The target is a bacterial DUF995 domain-containing protein.

Target sequence: MALSLEDLHVEDGDEVAVEHIPTALTAASLAYDDGATQRFESGGDTTYVEHGRPTRGEWYLDDDGRFWSFWPPSYRACYDLRWIVKDGKVVGLSFIEVGRQSRFDGRYQ

Starting nanobody sequence: QLQLVESGGGLVQAGGSMRLSCAASRNVRYNPMGWHRQAPGKQRELVAKIFLDATTYADSVKGRFTISRDNTKNTVYLQMNSLKVEDTAVYYCAAKEYSSSSYYWGQGTQVTVSS

Backbone model:
């Protein structure tokens, strides 16, 4: 990975700039509040693990630079990404679903 | 459909340098792109990939090869320095387009490193 998260100077709640989205997603596995985990890979694969059961999906940026997940056969969702910062350190990402505004906070493991 | 055209391959002495280019037929700013290679009798392997500010290199080329892109020309480059005979392979440009769930490859360009 070319850019380390520790080199970023962002505040809690700041939007993840499009150029940093691949680095932010792939830095480490994320753990969500409900105990699920997710790993994003630089090639566009993602694995979501819930109750010990993995589900494979994909992630990508559309032509406008917006972040999407795709869960076969047909489920797609678009998110705004925001940094979670605690004590001056990036500790995770908030996923805010476009349209519905549902918020999912993942912390790097 | 997305088309990728490689250029820049050829014959080079060990220790030399070479730059490969991959021109895309449309804007690929938000597509992961990369270079793979296939040596005789071997499986195709990742060499380098780039996705915005994220780059990844195979261990065998770190410090010698650099991937870069020029989004105004829809072109990805592979600068290869300190070439070794082991770098001899056909080099392929690749891009992933998730809206069509497709993985696109160029035709390949031969790189031959002589001792």
């Amino acid at each position: 990975m070319a850019l380390s998260l520790e080199d970023l100077h962002v505040e809690d709640g700041d939007e993840v700039a499009v150029e940093h989205i691949p680095t932010a997603l792939t830095a480490a596995s994320l753990a969500y509040d409900d105990g699920a985990t997710q790993r994003f890979e630089s090639g566009g694969d993602t694995t979501y693990v819930e109750h010990g059961r993995p589900t494979r999906g994909e992630w990508y940026l559309d032509d406008d630079g917006r972040f999407w997940s795709f869960w076969p056969p047909s489920y797609r969702a678009c998110y705004d990404l925001r940094w979670i910062v605690k004590d001056g350190k990036v500790v995770g990402l908030s996923f805010i679903e476009v349209g519905r505004q549902s918020r999912f906070d993942g912390r790097y493991q | 459909q997305l088309q990728l055209v490689e250029s820049g391959g050829g014959l080079v002495q060990a220790g030399g340098s070479m730059r490969l280019s991959c021109a895309a037929s449309r804007n690929v700013r938000y597509n992961p792109m990369g270079w793979h290679r296939q040596a005789p009798g071997k499986q195709r392997e990742l060499v380098a990939k780039i996705f915005l500010d994220a780059t990844t290199y195979a261990d065998s080329v770190k410090g010698r090869f650099t991937i870069s892109r020029d989004n105004t020309k829809n072109t990805v480059y592979l600068q290869m320095n300190s070439l070794k005979v082991e770098d001899t392979a056909v080099y392929y440009c690749a891009a992933k387009e998730y809206s069509s769930s497709s993985y696109y490859w160029g035709q390949g360009t031969q790189v031959t490193v002589s001792s």

All structures here are computed, and the effects on binding are predictions that no experiment has tested.

## Candidate 1

Two replacements are made in the binder, numbered sequentially along its chain: Arg29 to Asp in CDR1 and Phe51 to Ala in CDR2. Arg29 only grazes target Val18, while Phe51 packs against target Pro22, Trp59 and Leu61.

The candidate is expected to be a much weaker binder than the starting design, which remains the running best. Its placement on the target is uncertain. Removing a ring from a hydrophobic patch is a plausible cause, but the charge reversal at position 29 may also contribute.

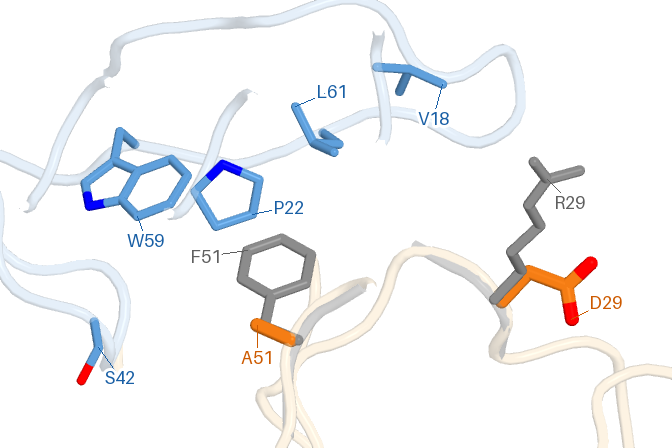
Binder Arg29 to Asp and Phe51 to Ala are overlaid on the earlier pose, with old side chains gray, new ones orange, and target residues including Val18, Pro22, Trp59 and Leu61 blue. Only one of the repeated predictions is pictured each time, with dashes for its possible hydrogen bonds; the text goes by what most predictions agree on, which may be fewer bonds.

## Candidate 2

Binder Phe51 to Tyr adds a hydroxyl to the ring that lies against target Pro22, Trp59 and Leu61.

This replacement is expected to reduce affinity sharply, and no reliable complex emerges. The largely nonpolar patch may offer the hydroxyl neither room nor a hydrogen-bond partner to repay the loss of its surrounding water.

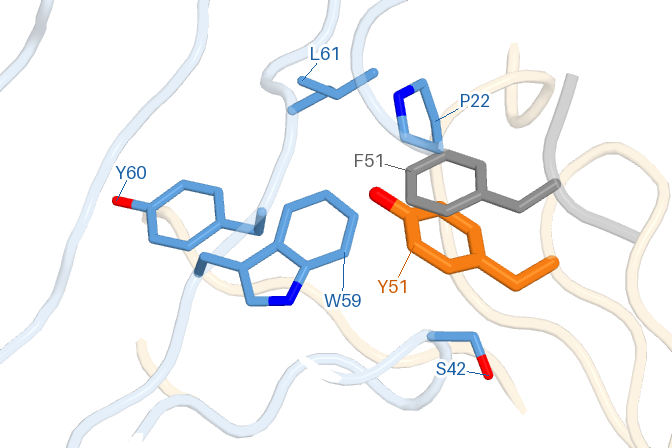
Binder Phe51 to Tyr is shown with target Pro22, Trp59 and Leu61.

## Candidate 3

In the binder's CDR1, Asn31 to Met changes a residue that has no consistent contact with the target.

A much weaker binder is expected, with no well-defined position on the target. The contacts do not explain this result, although Asn31 might help shape its loop.

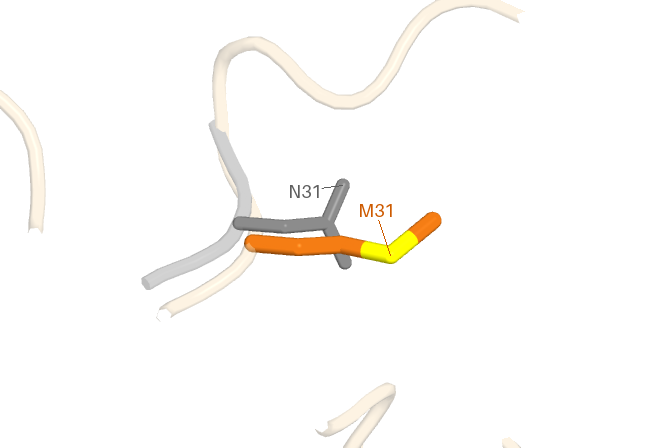
Binder Asn31 to Met is shown, with no target residue near enough to draw.

## Candidate 4

The binder's CDR3 receives Tyr98 to Thr and Ser99 to Gln. Tyr98 rests against target Tyr60, a strand residue, and Ser99 just brushes target Arg76.

Together the replacements are expected to enhance affinity, and both are carried forward in the new running best. Thr98 makes only light contact with target Tyr60, Leu61 and Asp63, while Gln99 takes over the packing against Tyr60. The longer glutamine may reach that ring from a more comfortable position, but neither replacement can be credited alone.

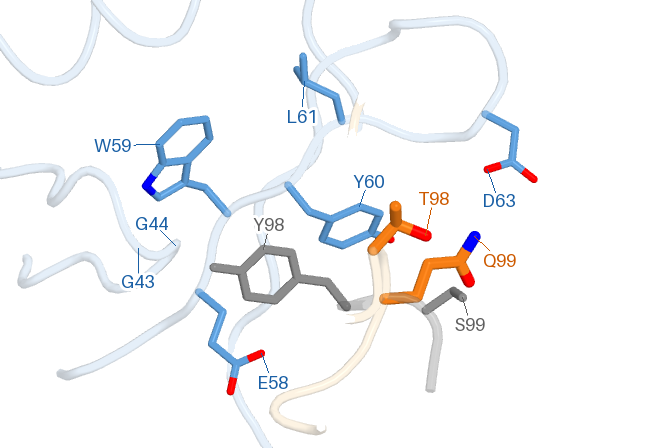
Binder Tyr98 to Thr and Ser99 to Gln are shown with target Tyr60, Leu61 and Asp63.

## Candidate 5

Ala54 to Ser and Thr55 to Phe alter neighbors in the binder's CDR2. Ala54 sits against target Pro22, and Thr55 has marginal contact with target Ala2.

This candidate is expected to be a far weaker binder than the running best. Its new contacts cannot be assigned reliably. A polar hydroxyl beside the proline, a bulky ring at position 55, or both could be responsible.

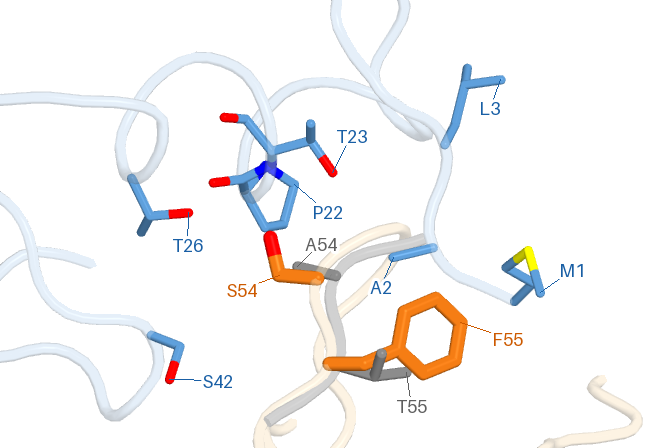
Binder Ala54 to Ser and Thr55 to Phe are overlaid on the earlier pose near target Ala2 and Pro22.

## Candidate 6

Binder Lys49 to Asn is combined with Phe51 to His, both in CDR2. Lys49 hydrogen-bonds to target Ser42, and Phe51 covers target Pro22, Trp59 and Leu61.

The pair is expected to reduce affinity greatly and yields no convincing bound arrangement. Asparagine may be too short to reach the serine, and histidine too polar for the hydrophobic patch, though their effects cannot be separated.

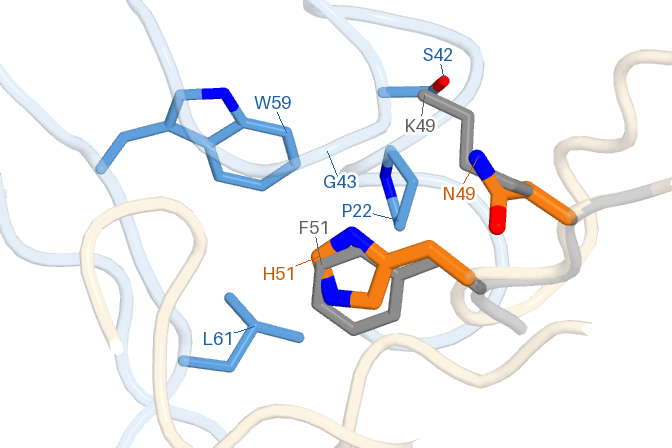
Binder Lys49 to Asn and Phe51 to His are overlaid on the earlier pose near target Pro22, Ser42, Trp59 and Leu61.

## Candidate 7

Binder Lys96 to Arg keeps the positive charge of a CDR3 residue that lies against Gly43 in a target loop.

The result is expected to be a much weaker binder, and its orientation is unresolved. Because the charge is conserved, shape is the likelier issue: the broad guanidinium group may not fit where lysine does.

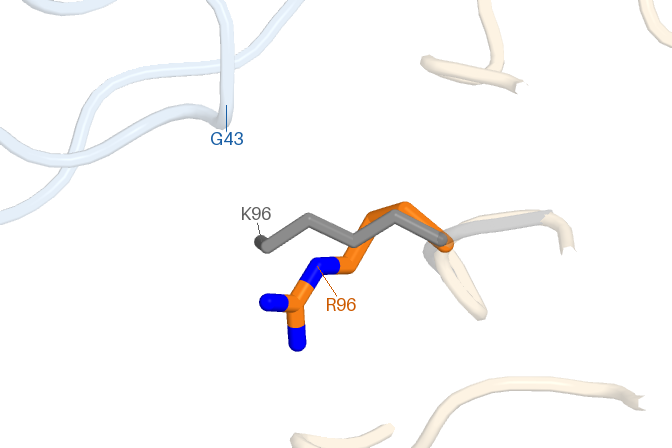
Binder Lys96 to Arg is overlaid on the earlier pose beside target Gly43.

## Candidate 8

Binder Ala54 to Gln puts a longer, polar side chain in place of the methyl group touching target Pro22.

The replacement is expected to reduce affinity substantially, leaving no dependable picture of the interface. One possible reason is that the amide would be partly buried without suitable hydrogen-bond partners.

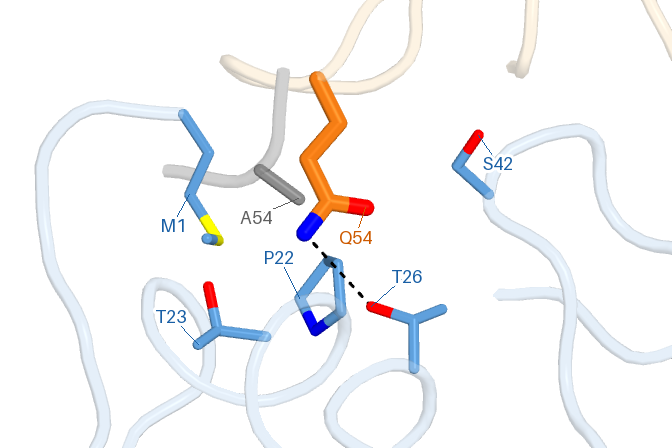
Binder Ala54 to Gln is shown with target Pro22, Thr23, Thr26 and Ser42.

## Candidate 9

The replacement is Asp53 to Ser in the binder's CDR2. Asp53 packs against target Leu3, hydrogen-bonds to the target's helical His20 and Thr23, and shares a backbone-to-backbone hydrogen bond with target Glu19.

This candidate is expected to be a weaker binder. Ser53 keeps the backbone bond and the bond to Thr23, and adds another to the Glu19 backbone. However, the Leu3 and His20 contacts disappear, as does a salt bridge between binder Arg29 and target Glu19. Serine apparently does only part of the aspartate's job.

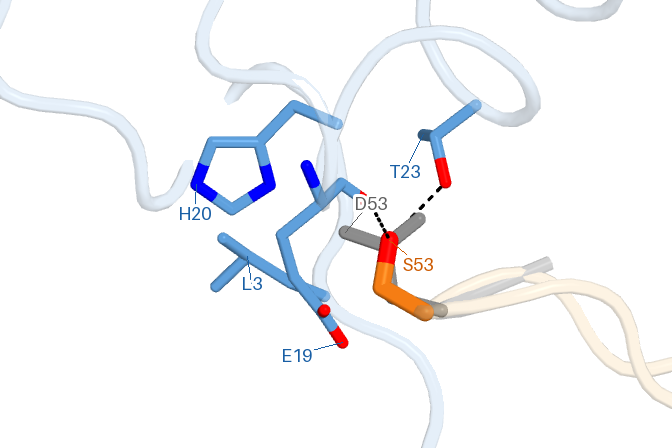
Binder Asp53 to Ser is shown with target Leu3, Glu19, His20 and Thr23.

## Candidate 10

Here binder Asp53 to Ser accompanies Lys96 to Ile. In the running best, Asp53 engages target Leu3, Glu19, His20 and Thr23, and Lys96 meets target Gly43.

The combination is expected to reduce affinity severely. Ser53 bonds only to Glu19, while Ile96 still packs against Gly43. Binder Arg29 loses its salt bridge to target Glu19, and binder Ser101 loses a hydrogen bond to target Glu58. Since Ser53 alone costs less, isoleucine probably adds to the damage, perhaps by shifting CDR3.

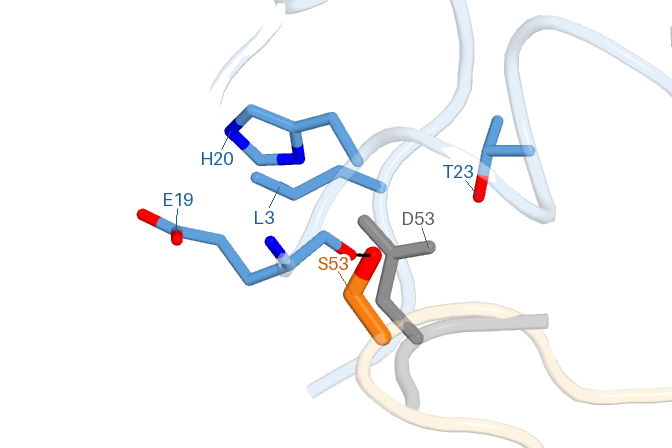
Binder Asp53 to Ser appears among target Leu3, Glu19, His20 and Thr23.

## Candidate 11

The binder's CDR2 receives Leu52 to Val and Asp53 to Trp. Leu52 lies along the target's helical Val18, Glu19 and Pro22, next to the hydrogen bonds that Asp53 makes with target Glu19, His20 and Thr23.

A far weaker binder is expected, and no trustworthy complex is obtained. Valine shortens a hydrophobic contact, while tryptophan puts a large ring where a carboxylate accepts hydrogen bonds. Either could spoil the fit.

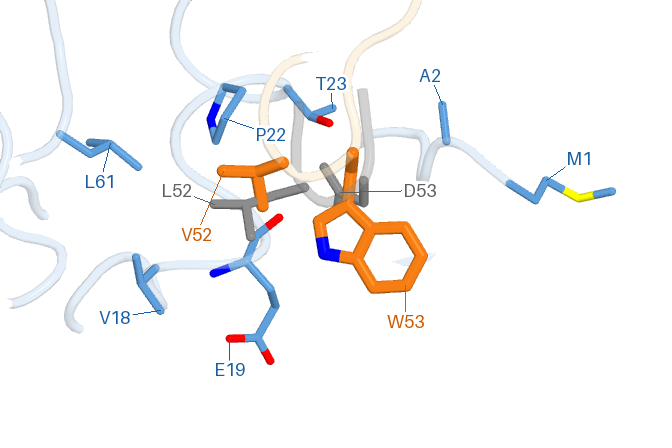
Binder Leu52 to Val and Asp53 to Trp are shown with target Val18, Glu19, Pro22 and Thr23.

## Candidate 12

Binder Ala54 to Leu enlarges the nonpolar side chain that touches target Pro22.

This replacement is expected to enhance affinity, and it joins Thr98 and Gln99 in the running best. Leu54 retains the Pro22 contact and also reaches target Thr26 and Ser42, probably filling space that alanine leaves empty. The similarly sized glutamine fares poorly here, which suggests that added bulk alone is not enough and that nonpolar character matters.

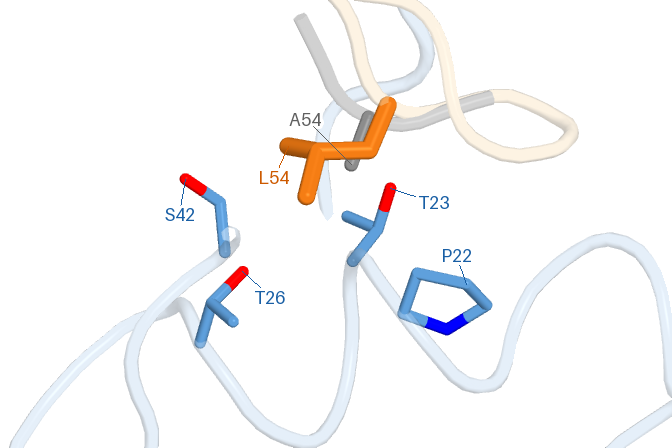
Binder Ala54 to Leu is shown with target Pro22, Thr23, Thr26 and Ser42.

## Candidate 13

Binder Tyr30 to Ile in CDR1 is paired with Ser101 to Tyr in CDR3. Tyr30 nestles against target Val18, Leu61 and the loop residues Asp63, Asp64 and Gly65. Ser101 now only skims target Glu58.

Compared with the running best, this is expected to be a much weaker binder, without a clear docking position. Isoleucine may fail to cover the surface that the flat ring spans, although the extra bulk at position 101 could also interfere.

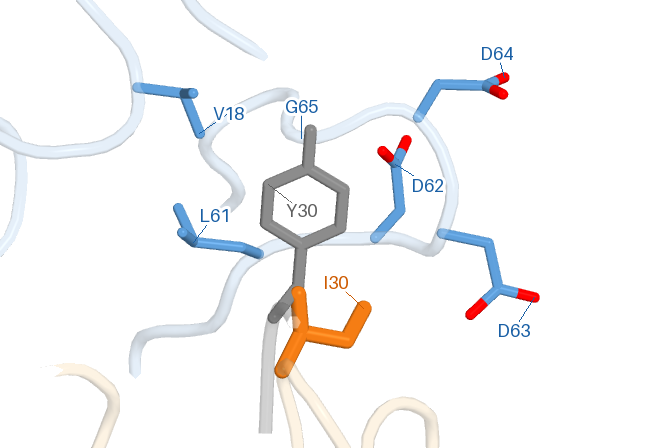
Binder Tyr30 to Ile is shown with target Val18 and Leu61 through Gly65.

## Candidate 14

Binder Tyr30 to Lys substitutes a flexible, positive side chain for the ring contacting target Val18, Leu61 and Asp63 through Gly65.

The replacement is expected to reduce affinity greatly, and the bound geometry is uncertain. Any attraction to the nearby target aspartates seems insufficient to make up for the lost ring packing.

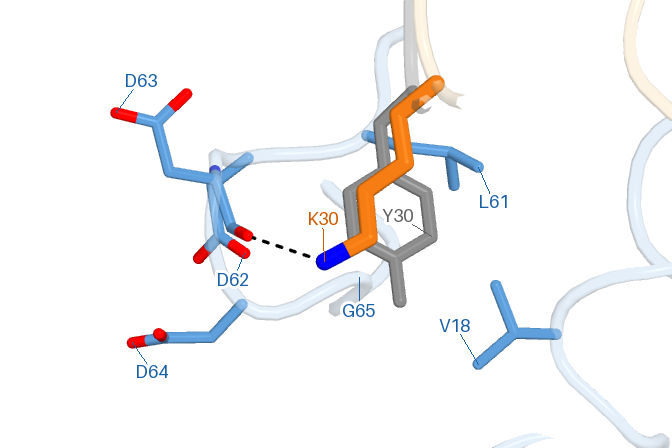
Binder Tyr30 to Lys is shown with target Val18, Leu61, Asp63 and Asp64.

## Candidate 15

Binder Asp53 to Gly removes the side chain from the residue that contacts target Leu3, Glu19, His20 and Thr23.

The candidate is expected to be a weaker binder. Of those contacts, only the backbone hydrogen bond with Glu19 survives. As with serine, the main chain appears able to hold the loop in place, while the aspartate side chain supplies additional grip.

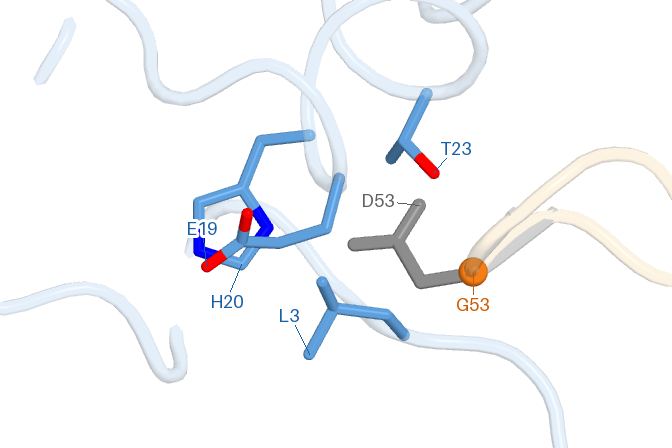
Binder Asp53 to Gly is shown with target Leu3, Glu19, His20 and Thr23.

## Candidate 16

Binder Tyr30 to Glu introduces a negative charge where the ring meets target Val18, Leu61 and Asp63 through Gly65.

A much weaker binder is expected, with no settled place on the target. Repulsion from the target aspartates may contribute, but lysine also does badly, so loss of the tyrosine's packing is the simpler shared explanation.

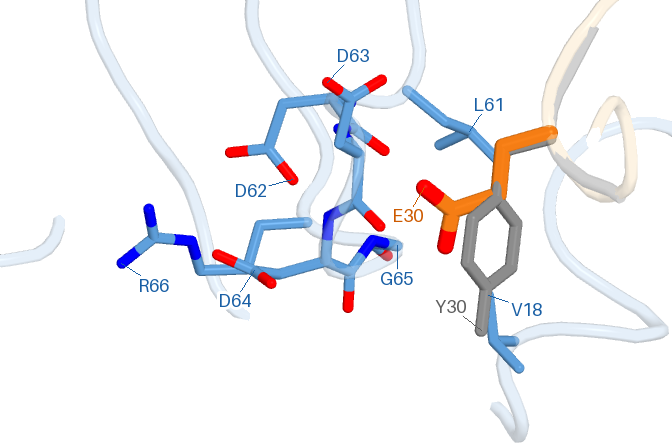
Binder Tyr30 to Glu is overlaid on the earlier pose near target Val18 and Leu61 through Arg66.

## Candidate 17

Binder Tyr30 to Trp comes with Thr98 to Val. Tyr30 packs against target Val18, Leu61 and Asp63 through Gly65, while Thr98 lightly touches target Tyr60, Leu61 and Asp63.

These replacements are expected to reduce affinity sharply. Yet Trp30 keeps the tyrosine's packing partners and adds a hydrogen bond to the target's Asp63 backbone, and Val98 packs against Tyr60. The salt bridge from binder Arg29 to target Glu19 is lost, perhaps because the larger ring shifts CDR1, but the contacts do not fully explain so large a decline.

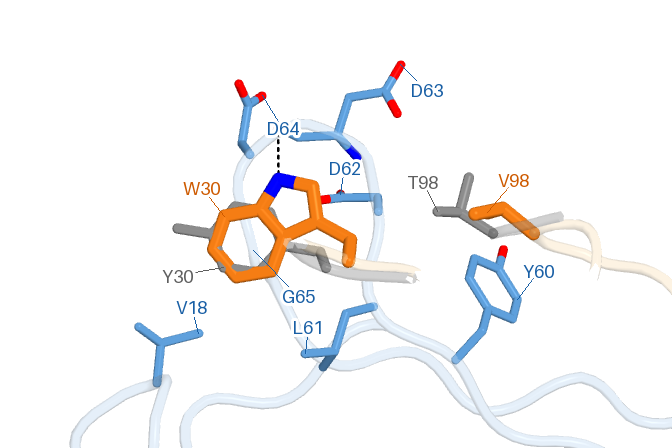
Binder Tyr30 to Trp and Thr98 to Val are shown with target Val18 and Tyr60 through Gly65.

## Candidate 18

Binder Tyr30 to Phe removes a hydroxyl, and Leu54 to Ile moves a side-chain branch. Tyr30 contacts target Val18, Leu61 and Asp63 through Gly65, and Leu54 contacts target Pro22, Thr26 and Ser42.

The candidate is expected to be a far weaker binder, and its interface cannot be modeled with confidence. The tyrosine hydroxyl, the shape of leucine, or both may matter, since neither replacement is tested alone.

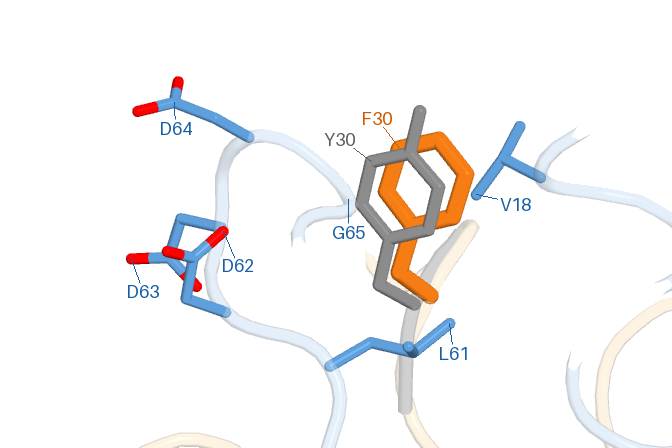
Binder Tyr30 to Phe is overlaid on the earlier pose near target Val18 and Leu61 through Gly65.

## The resulting design

The best design overall is candidate 12, which carries Ala54 to Leu, Tyr98 to Thr and Ser99 to Gln. It is expected to be a much stronger binder than the starting nanobody, and its interface is predicted with moderate confidence.

Final sequence: QLQLVESGGGLVQAGGSMRLSCAASRNVRYNPMGWHRQAPGKQRELVAKIFLDLTTYADSVKGRFTISRDNTKNTVYLQMNSLKVEDTAVYYCAAKETQSSSYYWGQGTQVTVSS

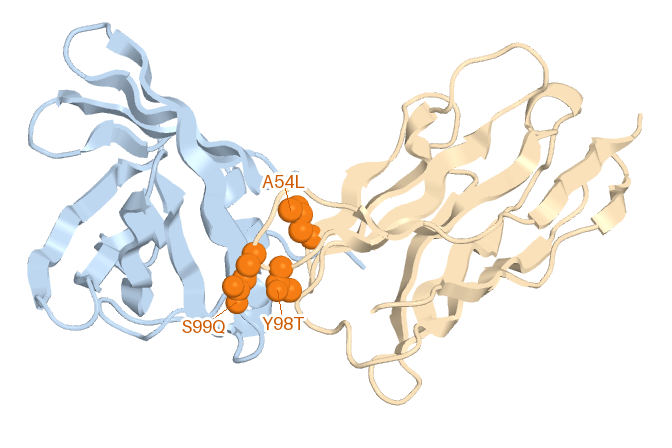
The whole final complex is shown with the target pale blue, the binder pale orange, and the side chains that differ from the start as orange spheres.

Against this target, the predictions favor a binder that covers the nonpolar surface formed by target Val18, Pro22, Trp59 and Leu61. Binder Tyr30 and Phe51 supply the rings, Leu52 lies along the helical residues, and Leu54 extends the packing to target Thr26 and Ser42.

Around this core, they favor binder Asp53 for its hydrogen bonds to target His20 and Thr23. The best model also has binder Arg29 paired with target Glu19, and binder Lys49 bonded to target Ser42, though neither is varied alone. In CDR3, the preference is for Lys96 against target Gly43 and for Thr98 together with Gln99, which packs against target Tyr60.

The predictions disfavor either charge at binder position 30, an added hydroxyl at 51, a shortened side chain at 53 and glutamine at 54. They also counsel caution with seemingly mild replacements such as Lys96 to Arg, and with residues such as binder Asn31, which can matter without any steady contact with the target.